# Side-chain swaps in a nanobody against a Nocardia panacis MarR family regulator

The site on this MarR family transcriptional regulator from Nocardia panacis mixes acidic side chains with nonpolar patches and exposed backbone. A binder must cover the nonpolar surface without leaving buried polar groups short of partners. All structures and binding outcomes here are computed, and none is measured in the laboratory.

Target: MDPRALEILVKMGGLRGARTVEDIATFTRYGLDVTAAALDQLERRGSVERVAAWLPTAATHDRLVKRPDSFSHRQRIAVTVLHRCGARTGDEIAWLAGESATDMHRVVTWLHRFRCLYHVTAYQPVGRSRKPPNEPTNRIEDHPPLESENTTPTWG

Starting nanobody: QVQLQESGGGLVMTGGSLRLSCAVSGRTLSVAAMAWFRQAPGKEREFVSGMSWDDGRSYSADSVKDRFTISRDKTKNTVYLQMNSLKPEDTAVYYCAARYWSGIFGLIHENSYNYWGQGTQVTVSS

Here is the predicted structure of the unmutated complex.
């Protein structure tokens, strides 16, 4: 394995949740190409997984700044988290905001349907997905014999 | 209202250099990130190079990373793209894009920019 890929994986373990290539490149101080190649290698080895994350469109950023009350309560929460924190999954938005993951998933899907948000690819370590404390899951508790990769992403 | 004005395009021979400029004017809001995109005839617009003011970091597309350098002059509210070792494949309309919200988030994605220039033609001849 490329030593740079291993370093990236270790540093991602210190990040909470999924991040885009450009976020990881910024945090690790590698270039975009090195980071993208490392993430491809890590994904092929099963060490990271690809997930869909959200970002607001430029118009949505403008709307949040100029007319924040034009959003419904949960819409405003979602776009505020994304504006402040960058790309996040619906589960992460719900966790950060103390909202139901099911409700937040509906909100971000609606915002995407009306072109207020767009999808970007993000990555997270396998078995390190951040679960909201009050989210039910069907996955088994992780008991690592060697690598702690016993996780299945859960979306609502 | 923020206005972007590109300059510095033109005709140049293969192996030559150009420096593009993009001046930001209008409102007093601080620009927080700027990027260059380009569109060749018949192709989709693609990211070339971008930078975030707050991070001080810049990123460039693979095809240009050792030849093009993005830089800024905060006192002039101007971003530059130094293009060296130009190839015919670099022929395109080059667009400057800007946003006033900070960070690296979506720097490579055209959907994260509010303000766009009209474009400047760069033609690299054999």

Numbering is sequential along each chain, with no antibody scheme applied. Swaps are always in the binder, and each candidate is built from, and compared with, the best design so far.

Candidate 1. The H109V change is predicted to hurt binding. In CDR3, H109 hydrogen-bonds to target E22 and rests against target Y118 and V120. With valine, no reliable bound pose emerges. The shorter, nonpolar side chain probably cannot span these partners, and the starting design stays.

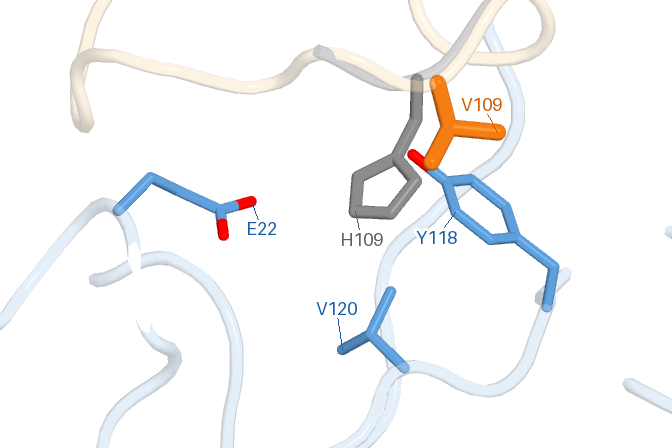
H109V laid onto the earlier pose near target E22, Y118 and V120, with the old side chain gray, the new one orange and target residues blue. These views use one predicted model apiece and draw its polar contacts as dashes; a bond that most other predictions lack is treated as absent in the text.

Candidate 2. The R57D variant's modelled hold on the target is looser. R57, in CDR2, only grazes target T26 and R29, yet aspartate leaves the complex without a dependable pose and is set aside. These faint contacts do not explain the loss, particularly as an acid might be expected to suit R29.

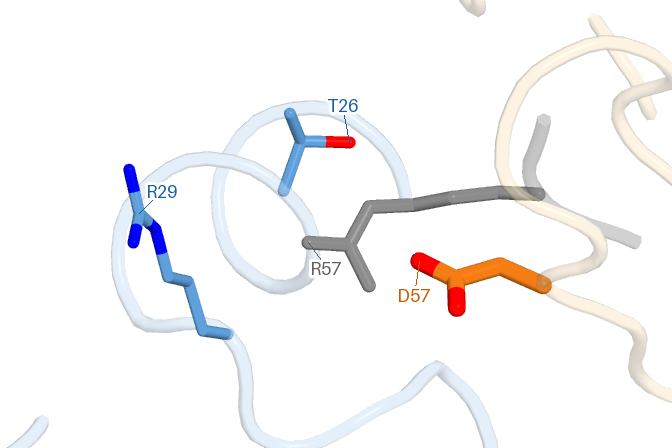
R57D near target T26 and R29.

Candidate 3. With H109R, predicted binding holds about steady. The pose shifts, and arginine forms a salt bridge with target E22 while still touching Y118 and V120. Binder S112 also gains a hydrogen bond to Y118. Arginine appears to supply the reach and polarity that valine lacks, but with no clear advantage, H109 is retained.

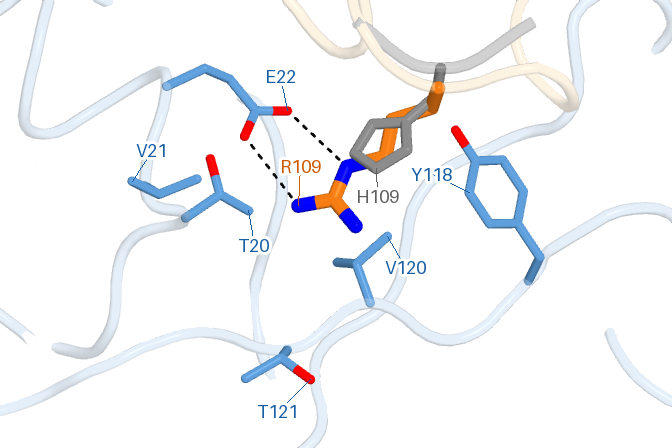
H109R near target E22, Y118 and V120.

Candidate 4. The next swap is Y59D, and the computed outcome is a decline in binding. Y59, in CDR2, lies against target A25 and L32 and hydrogen-bonds to T26. The aspartate variant has no convincing pose, plausibly because a short, charged group replaces the ring covering a nonpolar patch. Tyrosine stays.

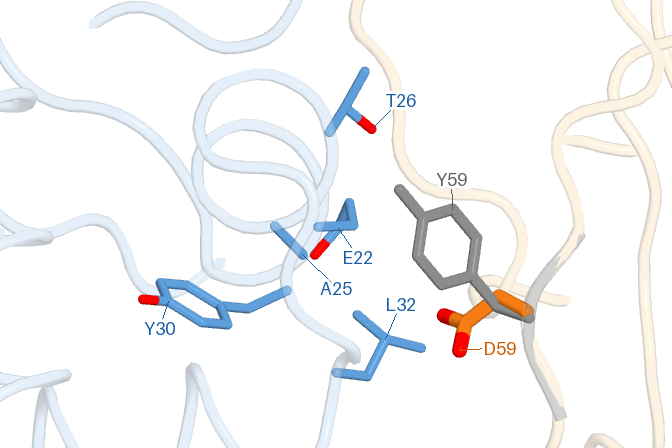
Y59D laid onto the earlier pose near target A25, T26 and L32.

Candidate 5. In the modelled complex, the I108F variant binds less favorably. I108, in CDR3, leans on target E22, whereas the phenylalanine variant cannot be placed with confidence. A larger, rigid ring may fit this space poorly, and the swap is dropped.

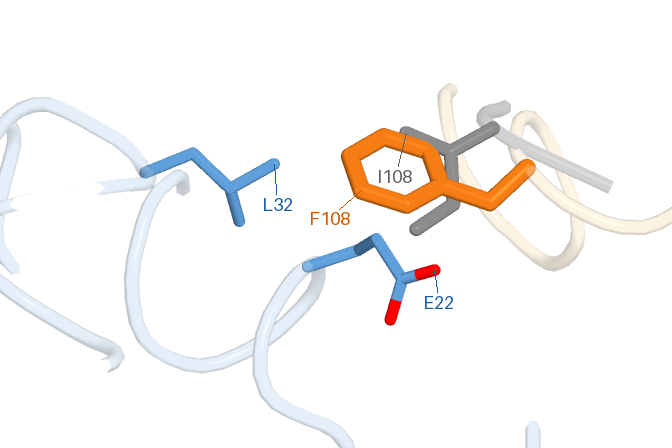
I108F near target E22 and L32.

Candidate 6. The S112N change is expected to hurt binding. S112, in CDR3, makes only marginal contact with target A58 and Y118, and asparagine leaves the pose uncertain. The contacts offer no clear cause, though there may be little room for a larger group. Serine is kept.

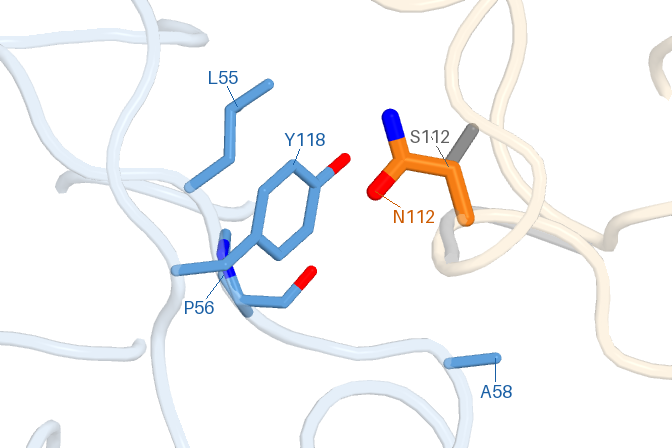
S112N laid onto the earlier pose near target A58 and Y118.

Candidate 7. The F105L variant's predicted grip is looser. F105, in CDR3, sits against target D23, C85 and G86. Leucine gives no trustworthy pose, which suggests that nonpolar character alone cannot substitute for the ring's fit. The swap is not carried forward.

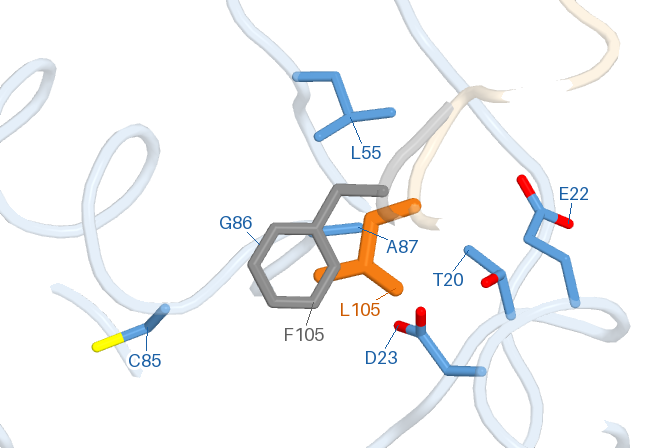
F105L laid onto the earlier pose near target D23, C85 and G86.

Candidate 8. With W101I, computed binding deteriorates. W101, in CDR3, lies against target H61, and the isoleucine variant finds no well-defined pose. The broad indole probably provides a contact surface that a compact, branched side chain cannot. The starting design remains the best design so far.

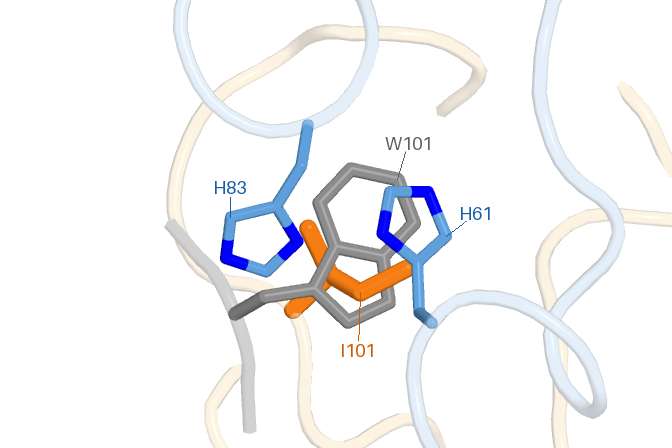
W101I near target H61 and H83.

Candidate 9. Next comes F105S, and the predicted outcome is an improvement in binding. Serine gives up the ring's contacts with target D23 and C85, keeps G86, and hydrogen-bonds to the backbone of A87. The pose shifts: binder I104 now touches target E22 and the backbone of binder G106 hydrogen-bonds to it, while H109 loses its own bond to E22. A small hydroxyl side chain seems to let the loop reseat against polar groups, with a bond that leucine cannot offer. This becomes the best design so far.

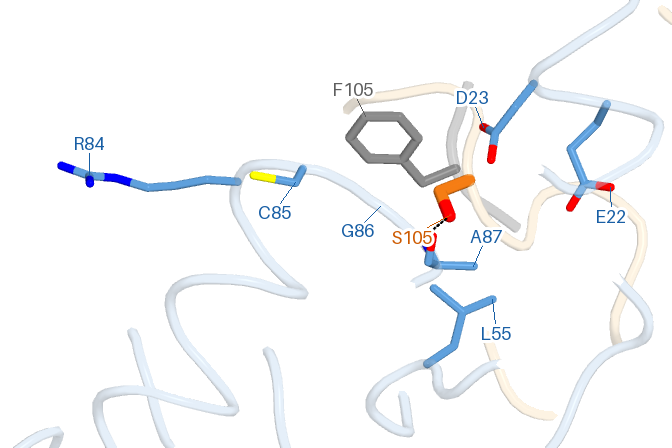
F105S near target D23, C85, G86 and A87.

Candidate 10. In the modelled complex, the Y100V variant binds more favorably. Y100, in CDR3, hydrogen-bonds to the side chain and backbone of target D62 and touches V65. Valine scarcely reaches D62, while binder S105 gains contact with target L55. The lost bonds do not explain the gain, but removing bulk may help the rest of the loop settle. Y100V is carried forward.

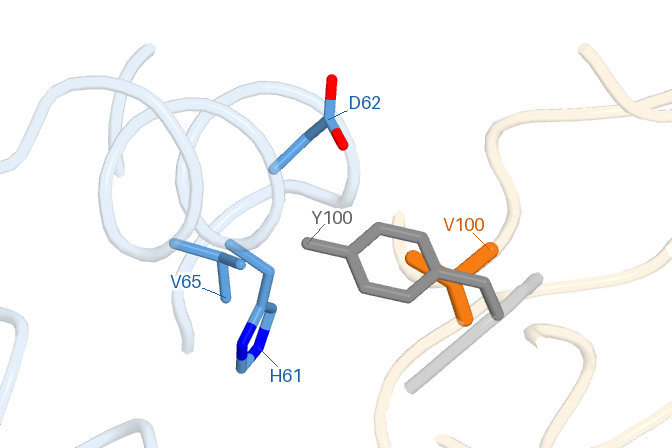
Y100V near target H61, D62 and V65.

Candidate 11. The S105T change is predicted to hurt binding severely. At this stage, S105 hydrogen-bonds to target D23 and the A87 backbone, and touches L55 and G86. Threonine keeps these interactions except the bond to A87. Its extra methyl group may prevent the hydroxyl from aligning with both partners, so serine stays.

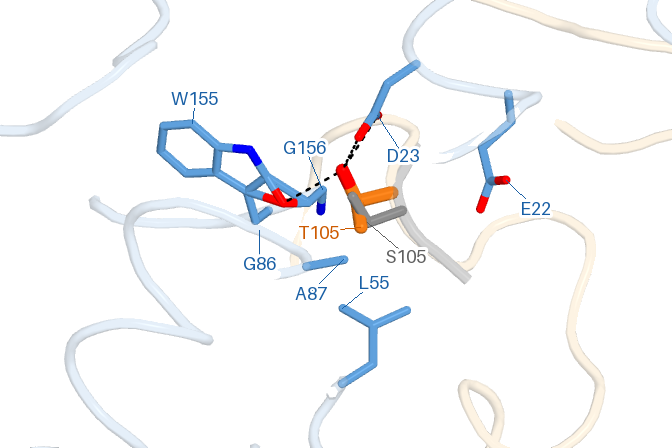
S105T near target D23, L55, G86 and A87.

Candidate 12. The S105R variant's computed hold on the target is far looser. Arginine still touches target G86 and hydrogen-bonds to the H83 backbone, but serine's interactions with D23, L55 and A87 disappear. Binder R57 also loses a bond to the backbone of target Y30. The long side chain apparently cannot fit as serine does, despite a charge that complements D23, and it is rejected.

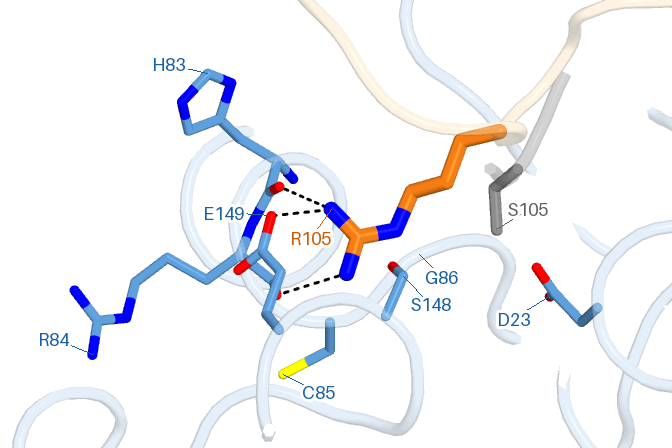
S105R near target D23, H83 and G86.

Candidate 13. With I108T, predicted binding deteriorates. Threonine keeps the contact with target E22 and adds a hydrogen bond to it. However, binder G106 loses its backbone bond to E22, and S105 loses contact with target G86. Together with I108F, this suggests that isoleucine's size and shape help position the loop, and it is retained.

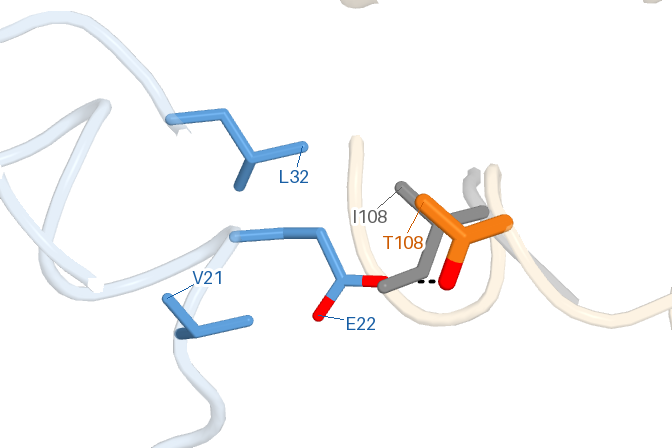
I108T near target V21, E22 and L32.

Candidate 14. The next swap is I104T, and the computed outcome is an improvement in binding. I104, in CDR3, rests against target E22, D23 and T26. Threonine gives up E22, keeps T26 and hydrogen-bonds to D23, while the backbone of binder S105 gains a bond to D23 as well. The hydroxyl probably serves this acid better than a hydrocarbon does, here with the neighboring residue's bonding reinforced. I104T is carried forward.

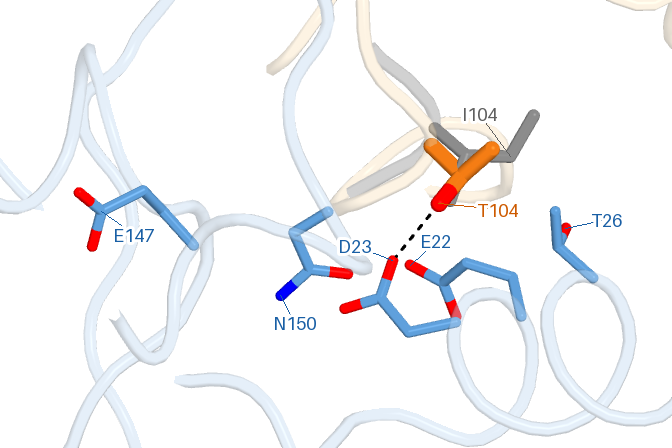
I104T near target E22, D23 and T26.

Candidate 15. In the modelled complex, the A33Y+D54S variant binds more favorably. Position 33, in CDR1, has no persistent target contact before or after, and position 54, in CDR2, loses its contact with target T152. The pose shifts, and binder W101 trades a hydrogen bond to target H61 for contacts with L55 and H83 and a bond to the H83 backbone. The benefit therefore looks indirect and cannot be assigned to either swap alone. Both are kept.

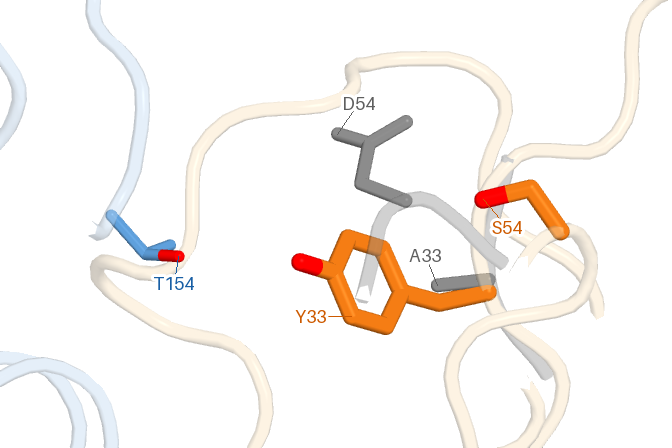
A33Y+D54S, with the old binder laid onto the new pose and target T154 shown.

The best design overall carries A33Y+D54S+Y100V+I104T+F105S. It is predicted to bind far better than the starting nanobody, and its interface is modelled with confidence.

Final nanobody: QVQLQESGGGLVMTGGSLRLSCAVSGRTLSVAYMAWFRQAPGKEREFVSGMSWSDGRSYSADSVKDRFTISRDKTKNTVYLQMNSLKPEDTAVYYCAARVWSGTSGLIHENSYNYWGQGTQVTVSS

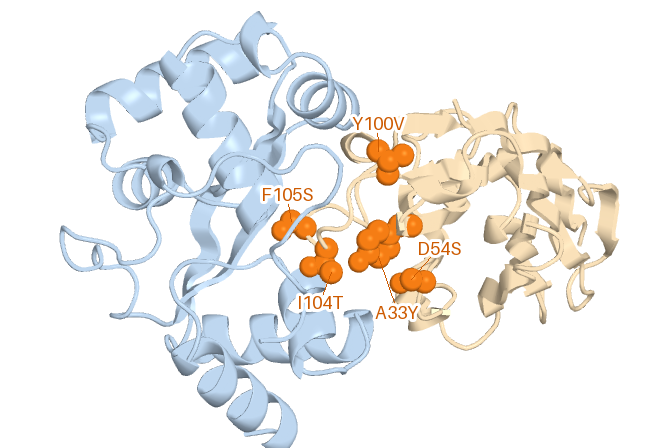
The final complex, with the target pale blue, the binder pale orange and side chains that differ from the start as orange spheres.

The predictions favor a CDR3 that meets the target's acids with small hydroxyl side chains and its own backbone. Binder T104 and S105 bond to target D23, S105 also reaches the A87 backbone, and the G106 backbone bonds to E22. Alongside these, the models favor isoleucine at binder position 108 against target E22, tryptophan at 101 against L55, H61, H83 and G86, and histidine or arginine at 109 against Y118 and V120. Valine is preferred to tyrosine at 100, and serine to asparagine at 112.

In CDR2, the predictions favor tyrosine at 59, against target T26 and L32, and arginine at 57, which finally bonds to the backbone of target A25, T26 and Y30. Binder K65 pairs with target D33, and the N111 backbone with that of A58, though neither position is varied here.

The models argue against acids at binder positions 57 and 59, shorter aliphatic replacements at 101 and 109, phenylalanine or threonine at 108, and enlarging serine 105 even by a methyl group. An added hydrogen bond appears useful only when the rest of the loop keeps its fit.